Q: The target is a bacterial C_GCAxxG_C_C family protein, with this sequence: MTPKDMRKKAVVMMAVQKFHCSQAIAIVGQEKLEKDNDDLIRAMGAFGGGLGGNGEVCGALAGGLAVLGLRYSRAHQEEKENPQMWGAAEELVRRFRDEIVKQNGSILCRDISCVDWKNREQVKAFYNGEKVKDCIRIVGETAMLVGELLERR

The starting minibinder is: DEDADDELFEKLLDKAVEVVRQQFQRAMEKGDEEGDDYDFFLAMQADPPPKEDEEEVEKLLKKA

Modelled complex:
Amino acid sequence: MTPKDMRKKAVVMMAVQKFHCSQAIAIVGQEKLEKDNDDLIRAMGAFGGGLGGNGEVCGALAGGLAVLGLRYSRAHQEEKENPQMWGAAEELVRRFRDEIVKQNGSILCRDISCVDWKNREQVKAFYNGEKVKDCIRIVGETAMLVGELLERR
Amino acid sequence: DEDADDELFEKLLDKAVEVVRQQFQRAMEKGDEEGDDYDFFLAMQADPPPKEDEEEVEKLLKKA
Repeated sequence: MTPKDMRKKAVVMMAVQKFHCSQAIAIVGQEKLEKDNDDLIRAMGAFGGGLGGNGEVCGALAGGLAVLGLRYSRAHQEEKENPQMWGAAEELVRRFRDEIVKQNGSILCRDISCVDWKNREQVKAFYNGEKVKDCIRIVGETAMLVGELLERR
Repeated sequence: DEDADDELFEKLLDKAVEVVRQQFQRAMEKGDEEGDDYDFFLAMQADPPPKEDEEEVEKLLKKA
């Protein structure tokens, strides 16, 4: 599965299969790593809408960091974390900010989407306006960036 | 070809937006019927998309 395949599949996971942005990234990222962990996907669910619908950190970015953790971090006392995790994570966050959401530079869902998810009229404006396409594109581009990092590093 | 892949992605993106808007419209209609207990996050997961939308998206995926 190439990074461009990941871009397309993440869009389908979110738009058609109705996964949250964080889940869509984790699904394609773990597939790239040849892993199949349902509990990871469940764990990412509440990161949607910018951490539990609160407009905080973009869920796609959170999902990307989770995928990097799958590859580089540890789950057992006897394991050693790969120190390259921090460089990969820094690059993901930096390129997400500078290359993917570039025009406002914010990694926050509320700033990217211009939505307070508790405000019905703002949610309606989001789905009827241009911002919904921007968010779906961001999910695809974030999945592609994660795939590129996994191949290069 | 890289330009062809990007063009197919843009078509996929446009279809994905159409699907999401239709899902939202159905959720809004269901919420109006159910009254004060409406939860926008739950409503977005209420119904699967129509089969024709899934098939069109599947075709775009396979062509890429």

A: All structures and outcomes here come from a structure prediction model, with no experimental confirmation.

Q: What do the binder mutations F9M, M28L and P49E do in the first trial?

A: The design scores level with the start, which remains the baseline. On binder helix 1, M9 keeps target R7 and V11 but loses K8, while L28 meets target K124 as methionine does. In a loop, E49 gives up proline's contact with target V16.

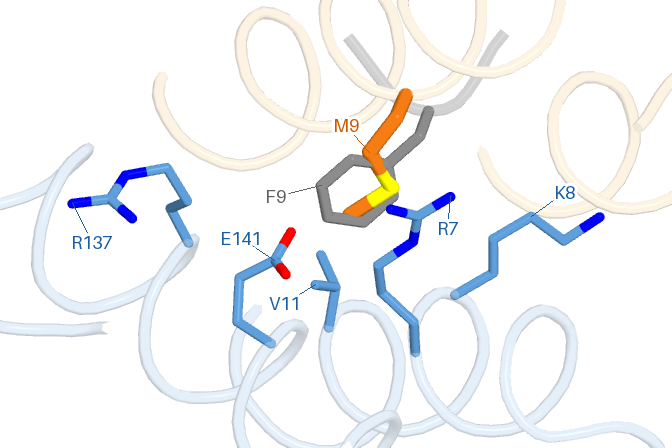
F9M near target R7, K8 and V11, with the old side chain gray, the new one orange and target residues blue. Here and below, any dashes link polar atoms that lie close in one sampled model; some don't hold up in repeat predictions, and the text doesn't count them.

Q: What about Q23W, on helix 1?

A: Predicted affinity holds steady. Glutamine's hydrogen bond to the backbone of target A15 disappears, but tryptophan stays against target K18 and reaches Y127, which may compensate.

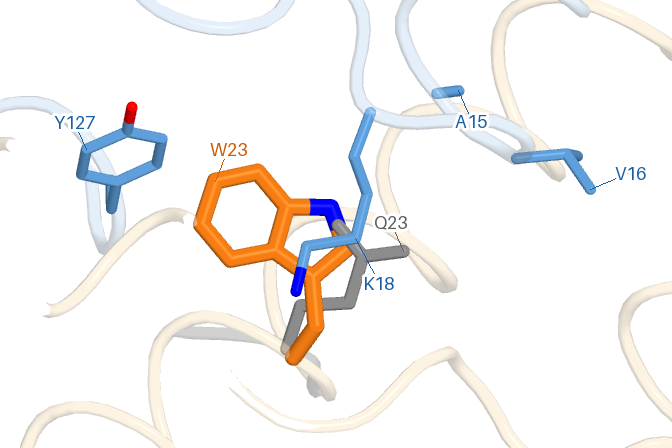
Q23W beside target A15, K18 and Y127.

Q: How do F41Y, A46V and P48A fare together?

A: Their predicted effect is neutral. On helix 2, Y41 loses phenylalanine's contacts with target G53 and W117, while V46 settles against target K18. The loop residue at 48 stops grazing that lysine.

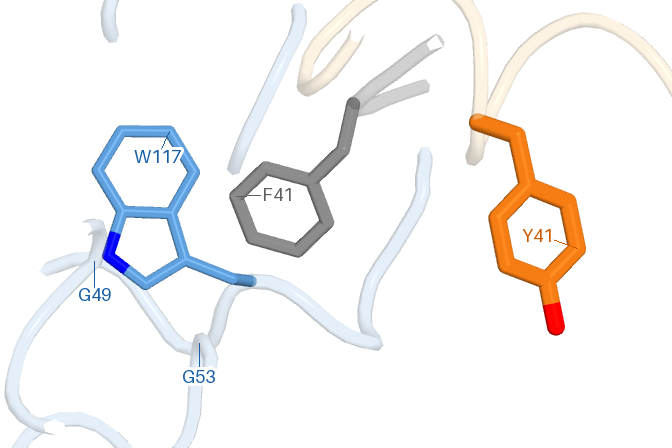
F41Y with target G49, G53 and W117.

Q: And F40W, D47L and L61E?

A: The modelled interface is about as good as before. Either ring at 40 lies against target R120. Loop position 47 bonds to target K18 through its own backbone, which leucine can also do. On helix 3, E61 keeps target V12 but loses K8.

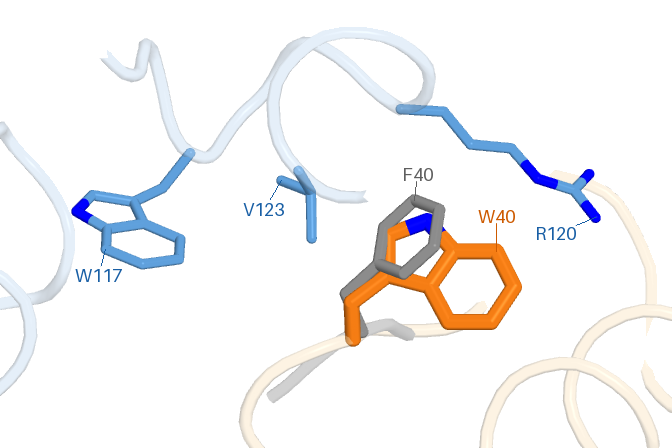
F40W near target W117, R120 and V123.

Q: What happens with E54D, on helix 3?

A: It scores alongside the baseline. The shorter acid trades contact with target V16 for a hydrogen bond to target Q17, and binder V19 replaces P49 against that valine.

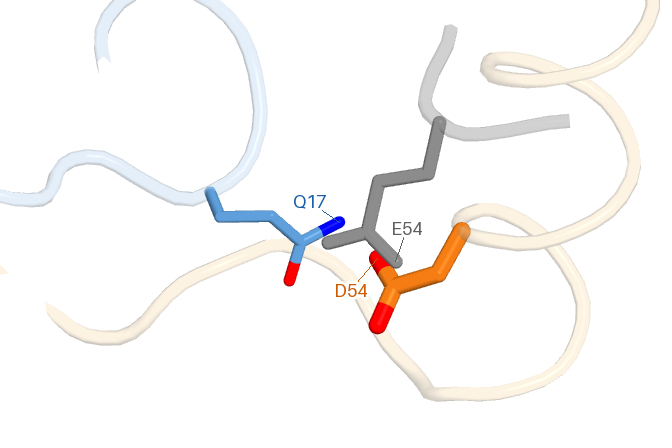
E54D and target Q17, with the old binder overlaid on the new pose.

Q: What does F9I do?

A: Predicted affinity is essentially unchanged. Isoleucine retains target R7 and K8, and binder L13 takes over the contact with target V11. Since methionine is also tolerated, a sizeable hydrophobic side chain seems sufficient here.

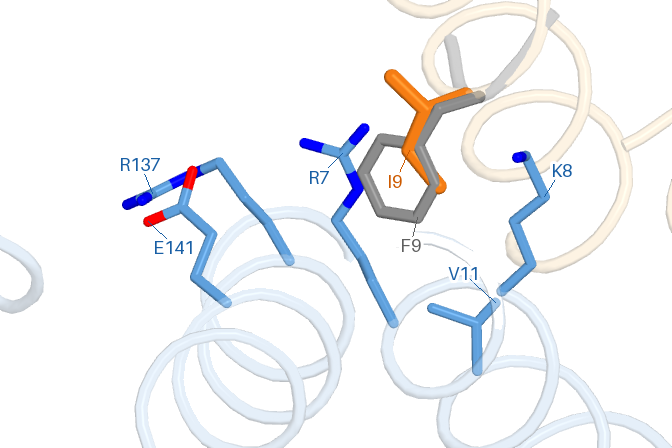
F9I beside target R7, K8 and V11.

Q: And A46M, on helix 2?

A: It is neither a better nor a poorer predicted binder. Alanine only brushes target K18, and the longer methionine finds no lasting partner.

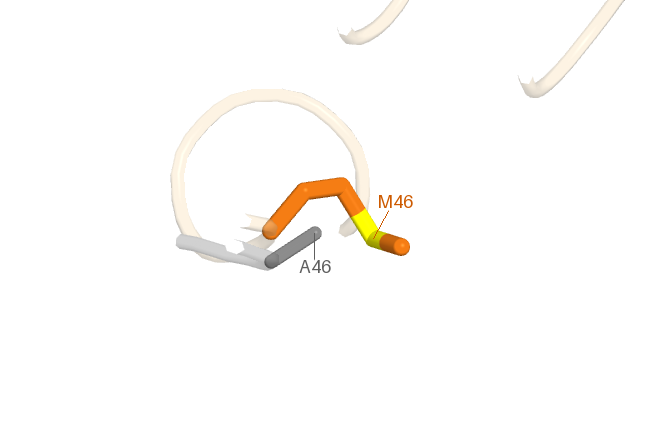
A46M, with no target residue near enough to draw.

Q: What about D37P, in the same helix?

A: Predicted affinity rises, and this becomes the baseline. Aspartate has no stable target contact, whereas proline rests against target K118. The backbones of binder loop residues D32 and E33 also gain hydrogen bonds to target R120, though some helix 1 contacts are lost. Proline restricts the backbone, so it may hold the neighboring loop in a useful position.

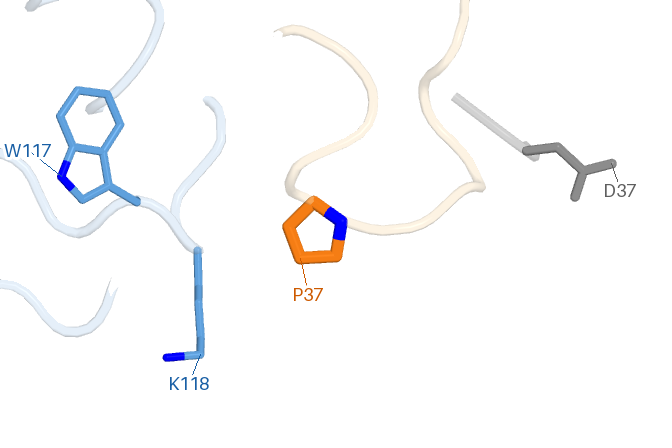
D37P near target W117 and K118, with the old binder overlaid on the new pose.

Q: How does the trial of L12H, D32Q and Q45L turn out?

A: The modelled interface deteriorates. H12 bonds to the backbone of target K8 and shifts from target V12 to V11, putting a polar ring on a hydrophobic patch. Q32 loses the backbone bond to target R120, and L45 cannot make glutamine's bond to the backbone of target K18. Any of these could be responsible, and none is kept.

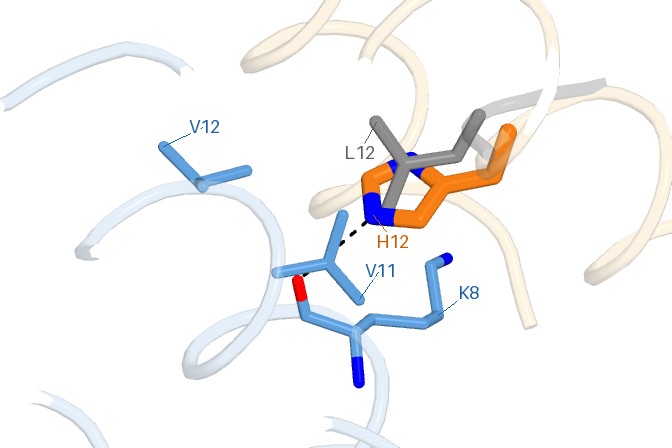
L12H with target K8, V11 and V12.

Q: What does L61V do?

A: The predicted effect is negligible. Leucine's side-chain contacts with target K8 and V12 give way to a hydrogen bond from the binder's backbone to that lysine.

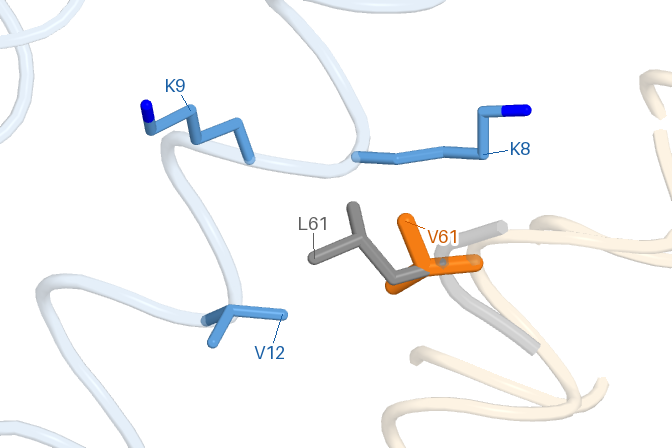
L61V near target K8, K9 and V12.

Q: And L13A with D14Y, on helix 1?

A: The pair scores about the same as the baseline. Leucine nestles among target K133, I136 and R137, while alanine only skims the latter two. Tyrosine loses aspartate's salt bridge to target K133. New contacts from binder D5 and F9 may offset this, but the tolerance is not clearly explained.

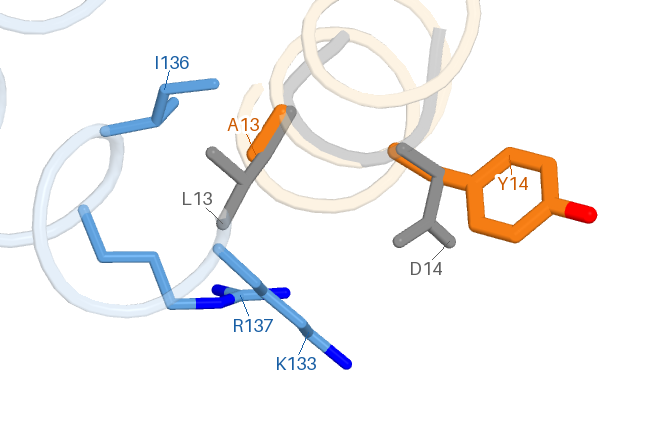
L13A and D14Y beside target K133, I136 and R137.

Q: What about L12R and V20A, also on helix 1?

A: This is a poorer predicted binder, so the baseline stays. Arginine loses leucine's contact with target V12 and brings a positive charge close to target K8. Alanine keeps target A15 but no longer reaches Y127. Repulsion and lost hydrophobic contact are both plausible causes, and the trial cannot separate them.

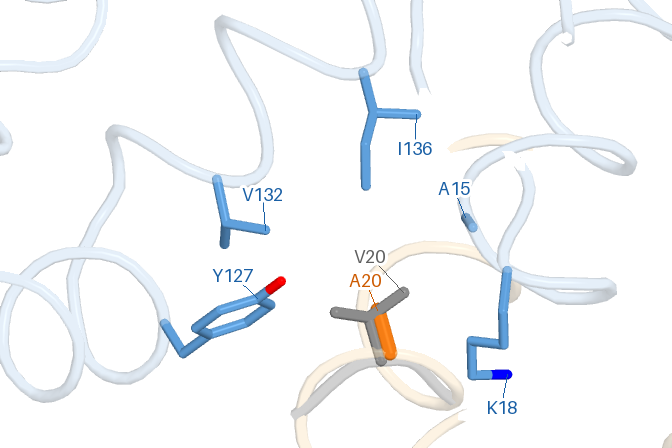
V20A among target A15, K18, Y127 and I136.

Q: What happens with A64D, at the binder's C-terminus?

A: Predicted affinity stays about where it is. Alanine touches target K8, whereas aspartate makes no persistent contact despite its complementary charge.

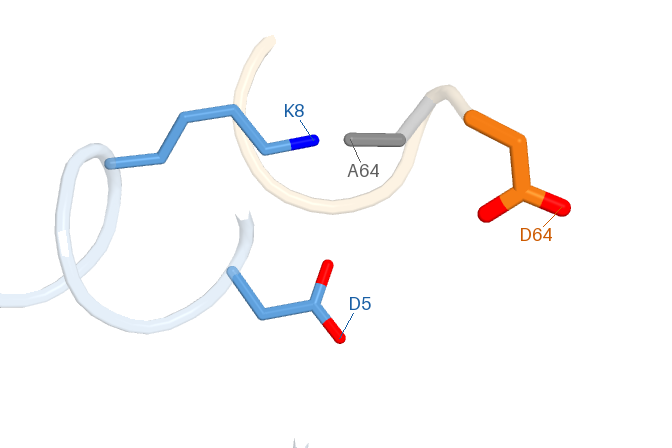
A64D with target D5 and K8.

Q: How do D6E and E33P fare?

A: The modelled interface improves, and both join the baseline. On helix 1, E6 keeps the salt bridge to target R7, while the one to target K4 passes to binder D5. P33 preserves the backbone bond to target R120 and may stiffen the loop, though neither mutation is tested alone.

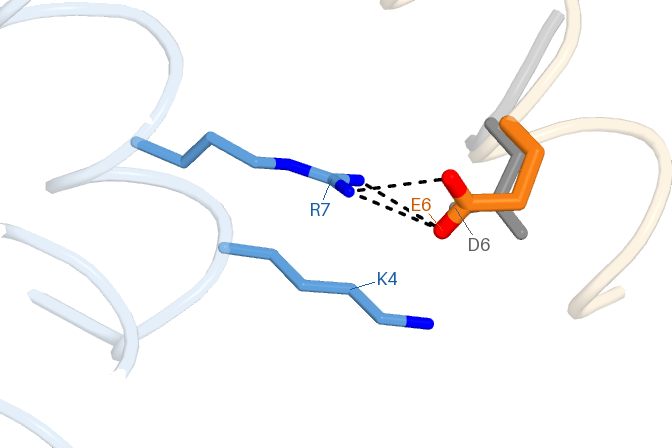
D6E beside target K4 and R7.

Q: What does F41D do?

A: It scores below the baseline and is dropped. Phenylalanine now lies against target H20, which aspartate hardly reaches, and binder F24 also loses target V123. Tyrosine is tolerated in the earlier combination without a firm contact, so the cost may come from replacing a ring with a small charged group, more than from any one lost contact.

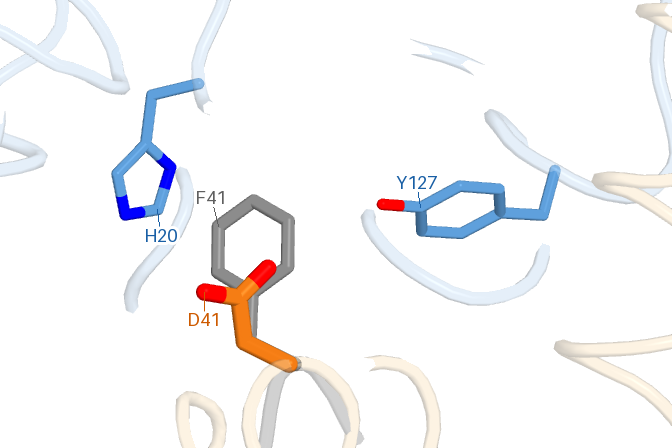
F41D near target H20 and Y127.

Q: And A16V, on the binder's helix 1?

A: The predicted effect is neutral, so the baseline stands. Alanine only grazes target V11 and A15, while valine engages both, along with target V12 and I136. The added contact brings no clear benefit.

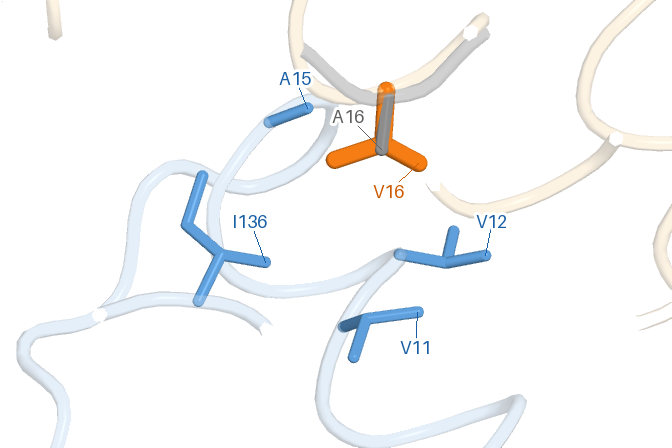
A16V among target V11, V12, A15 and I136.

Q: What about E6I?

A: It scores on a par with the baseline. Isoleucine gives up the salt bridge to target R7 and gains no partner. That bridge therefore seems dispensable, hinting that E33P matters more in the earlier pair.

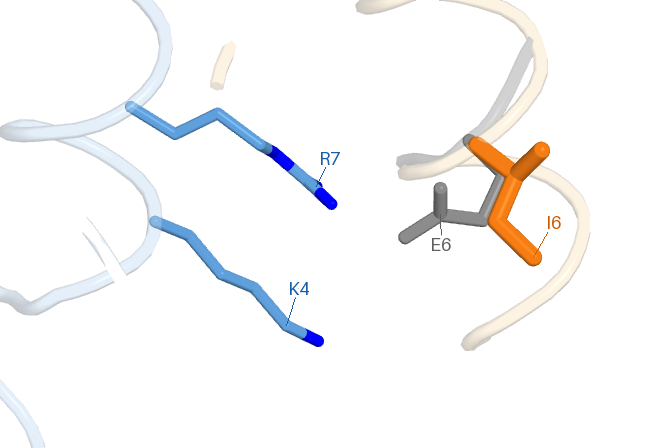
E6I with target K4 and R7.

Q: What comes of combining A16V, V17T and Q23K?

A: Predicted affinity rises, and all three enter the baseline. Binder V16 fits against target V11, A15 and V16, and T17 keeps valine's contact with target K133. Position 23 leaves its hydrogen bond with target K18 to lie against target V16 and bond to its backbone. Binder R21 also gains a salt bridge to target E130. Since A16V alone is neutral, the gain probably needs at least one of the other mutations.

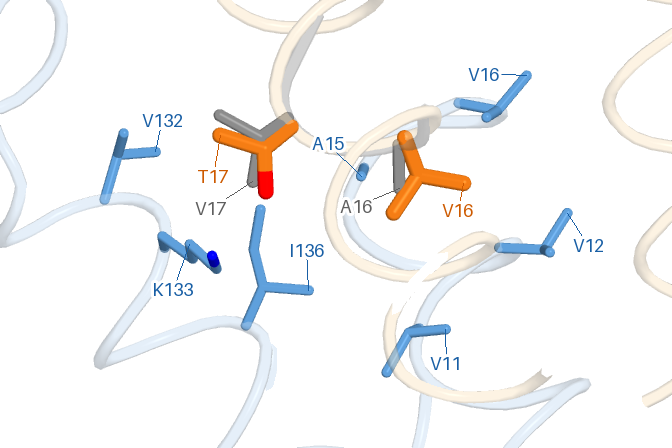
A16V and V17T near target V11, A15, V16 and K133.

Q: Which design is best overall?

A: The one carrying D6E, A16V, V17T, Q23K, E33P and D37P. It scores far above the start, and its interface is predicted with confidence. Its sequence is: DEDADEELFEKLLDKVTEVVRQKFQRAMEKGDPEGDPYDFFLAMQADPPPKEDEEEVEKLLKKA

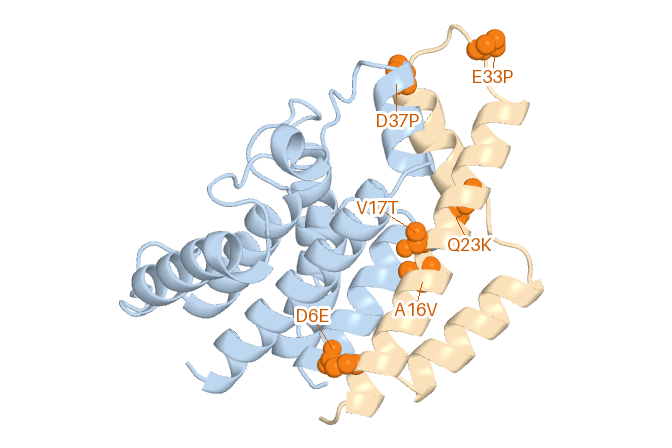
The final complex, with the target pale blue, the binder pale orange and side chains that differ from the start as orange spheres.

Q: What does this target want from a binder?

A: The predictions favor a hydrophobic face on helix 1. Binder F9, L12, V16 and V20 cover the target's V11, V12 and A15 patch, and binder F24 meets target V123, K124 and Y127. Acids at binder 5, 6, 10 and 14 pair with surrounding lysines and arginines, although individual bridges appear expendable. Long basic side chains at binder 21 and 23 donate hydrogen bonds to the target's backbone.

Near target K118 and R120, the predictions favor prolines at binder 33 and 37 and a loop that bonds through its backbone, with P37 the only gain traced to a single mutation. On helix 2, they favor keeping an aromatic ring at 41, near target K18 and H20, and possibly a hydrogen-bonding glutamine at 45. Helix 3 tolerates the mutations tried.

They disfavor aspartate at binder 41. Less certainly, since these mutations come in combinations, they also disfavor a polar or positive side chain at 12 and a smaller one at 20.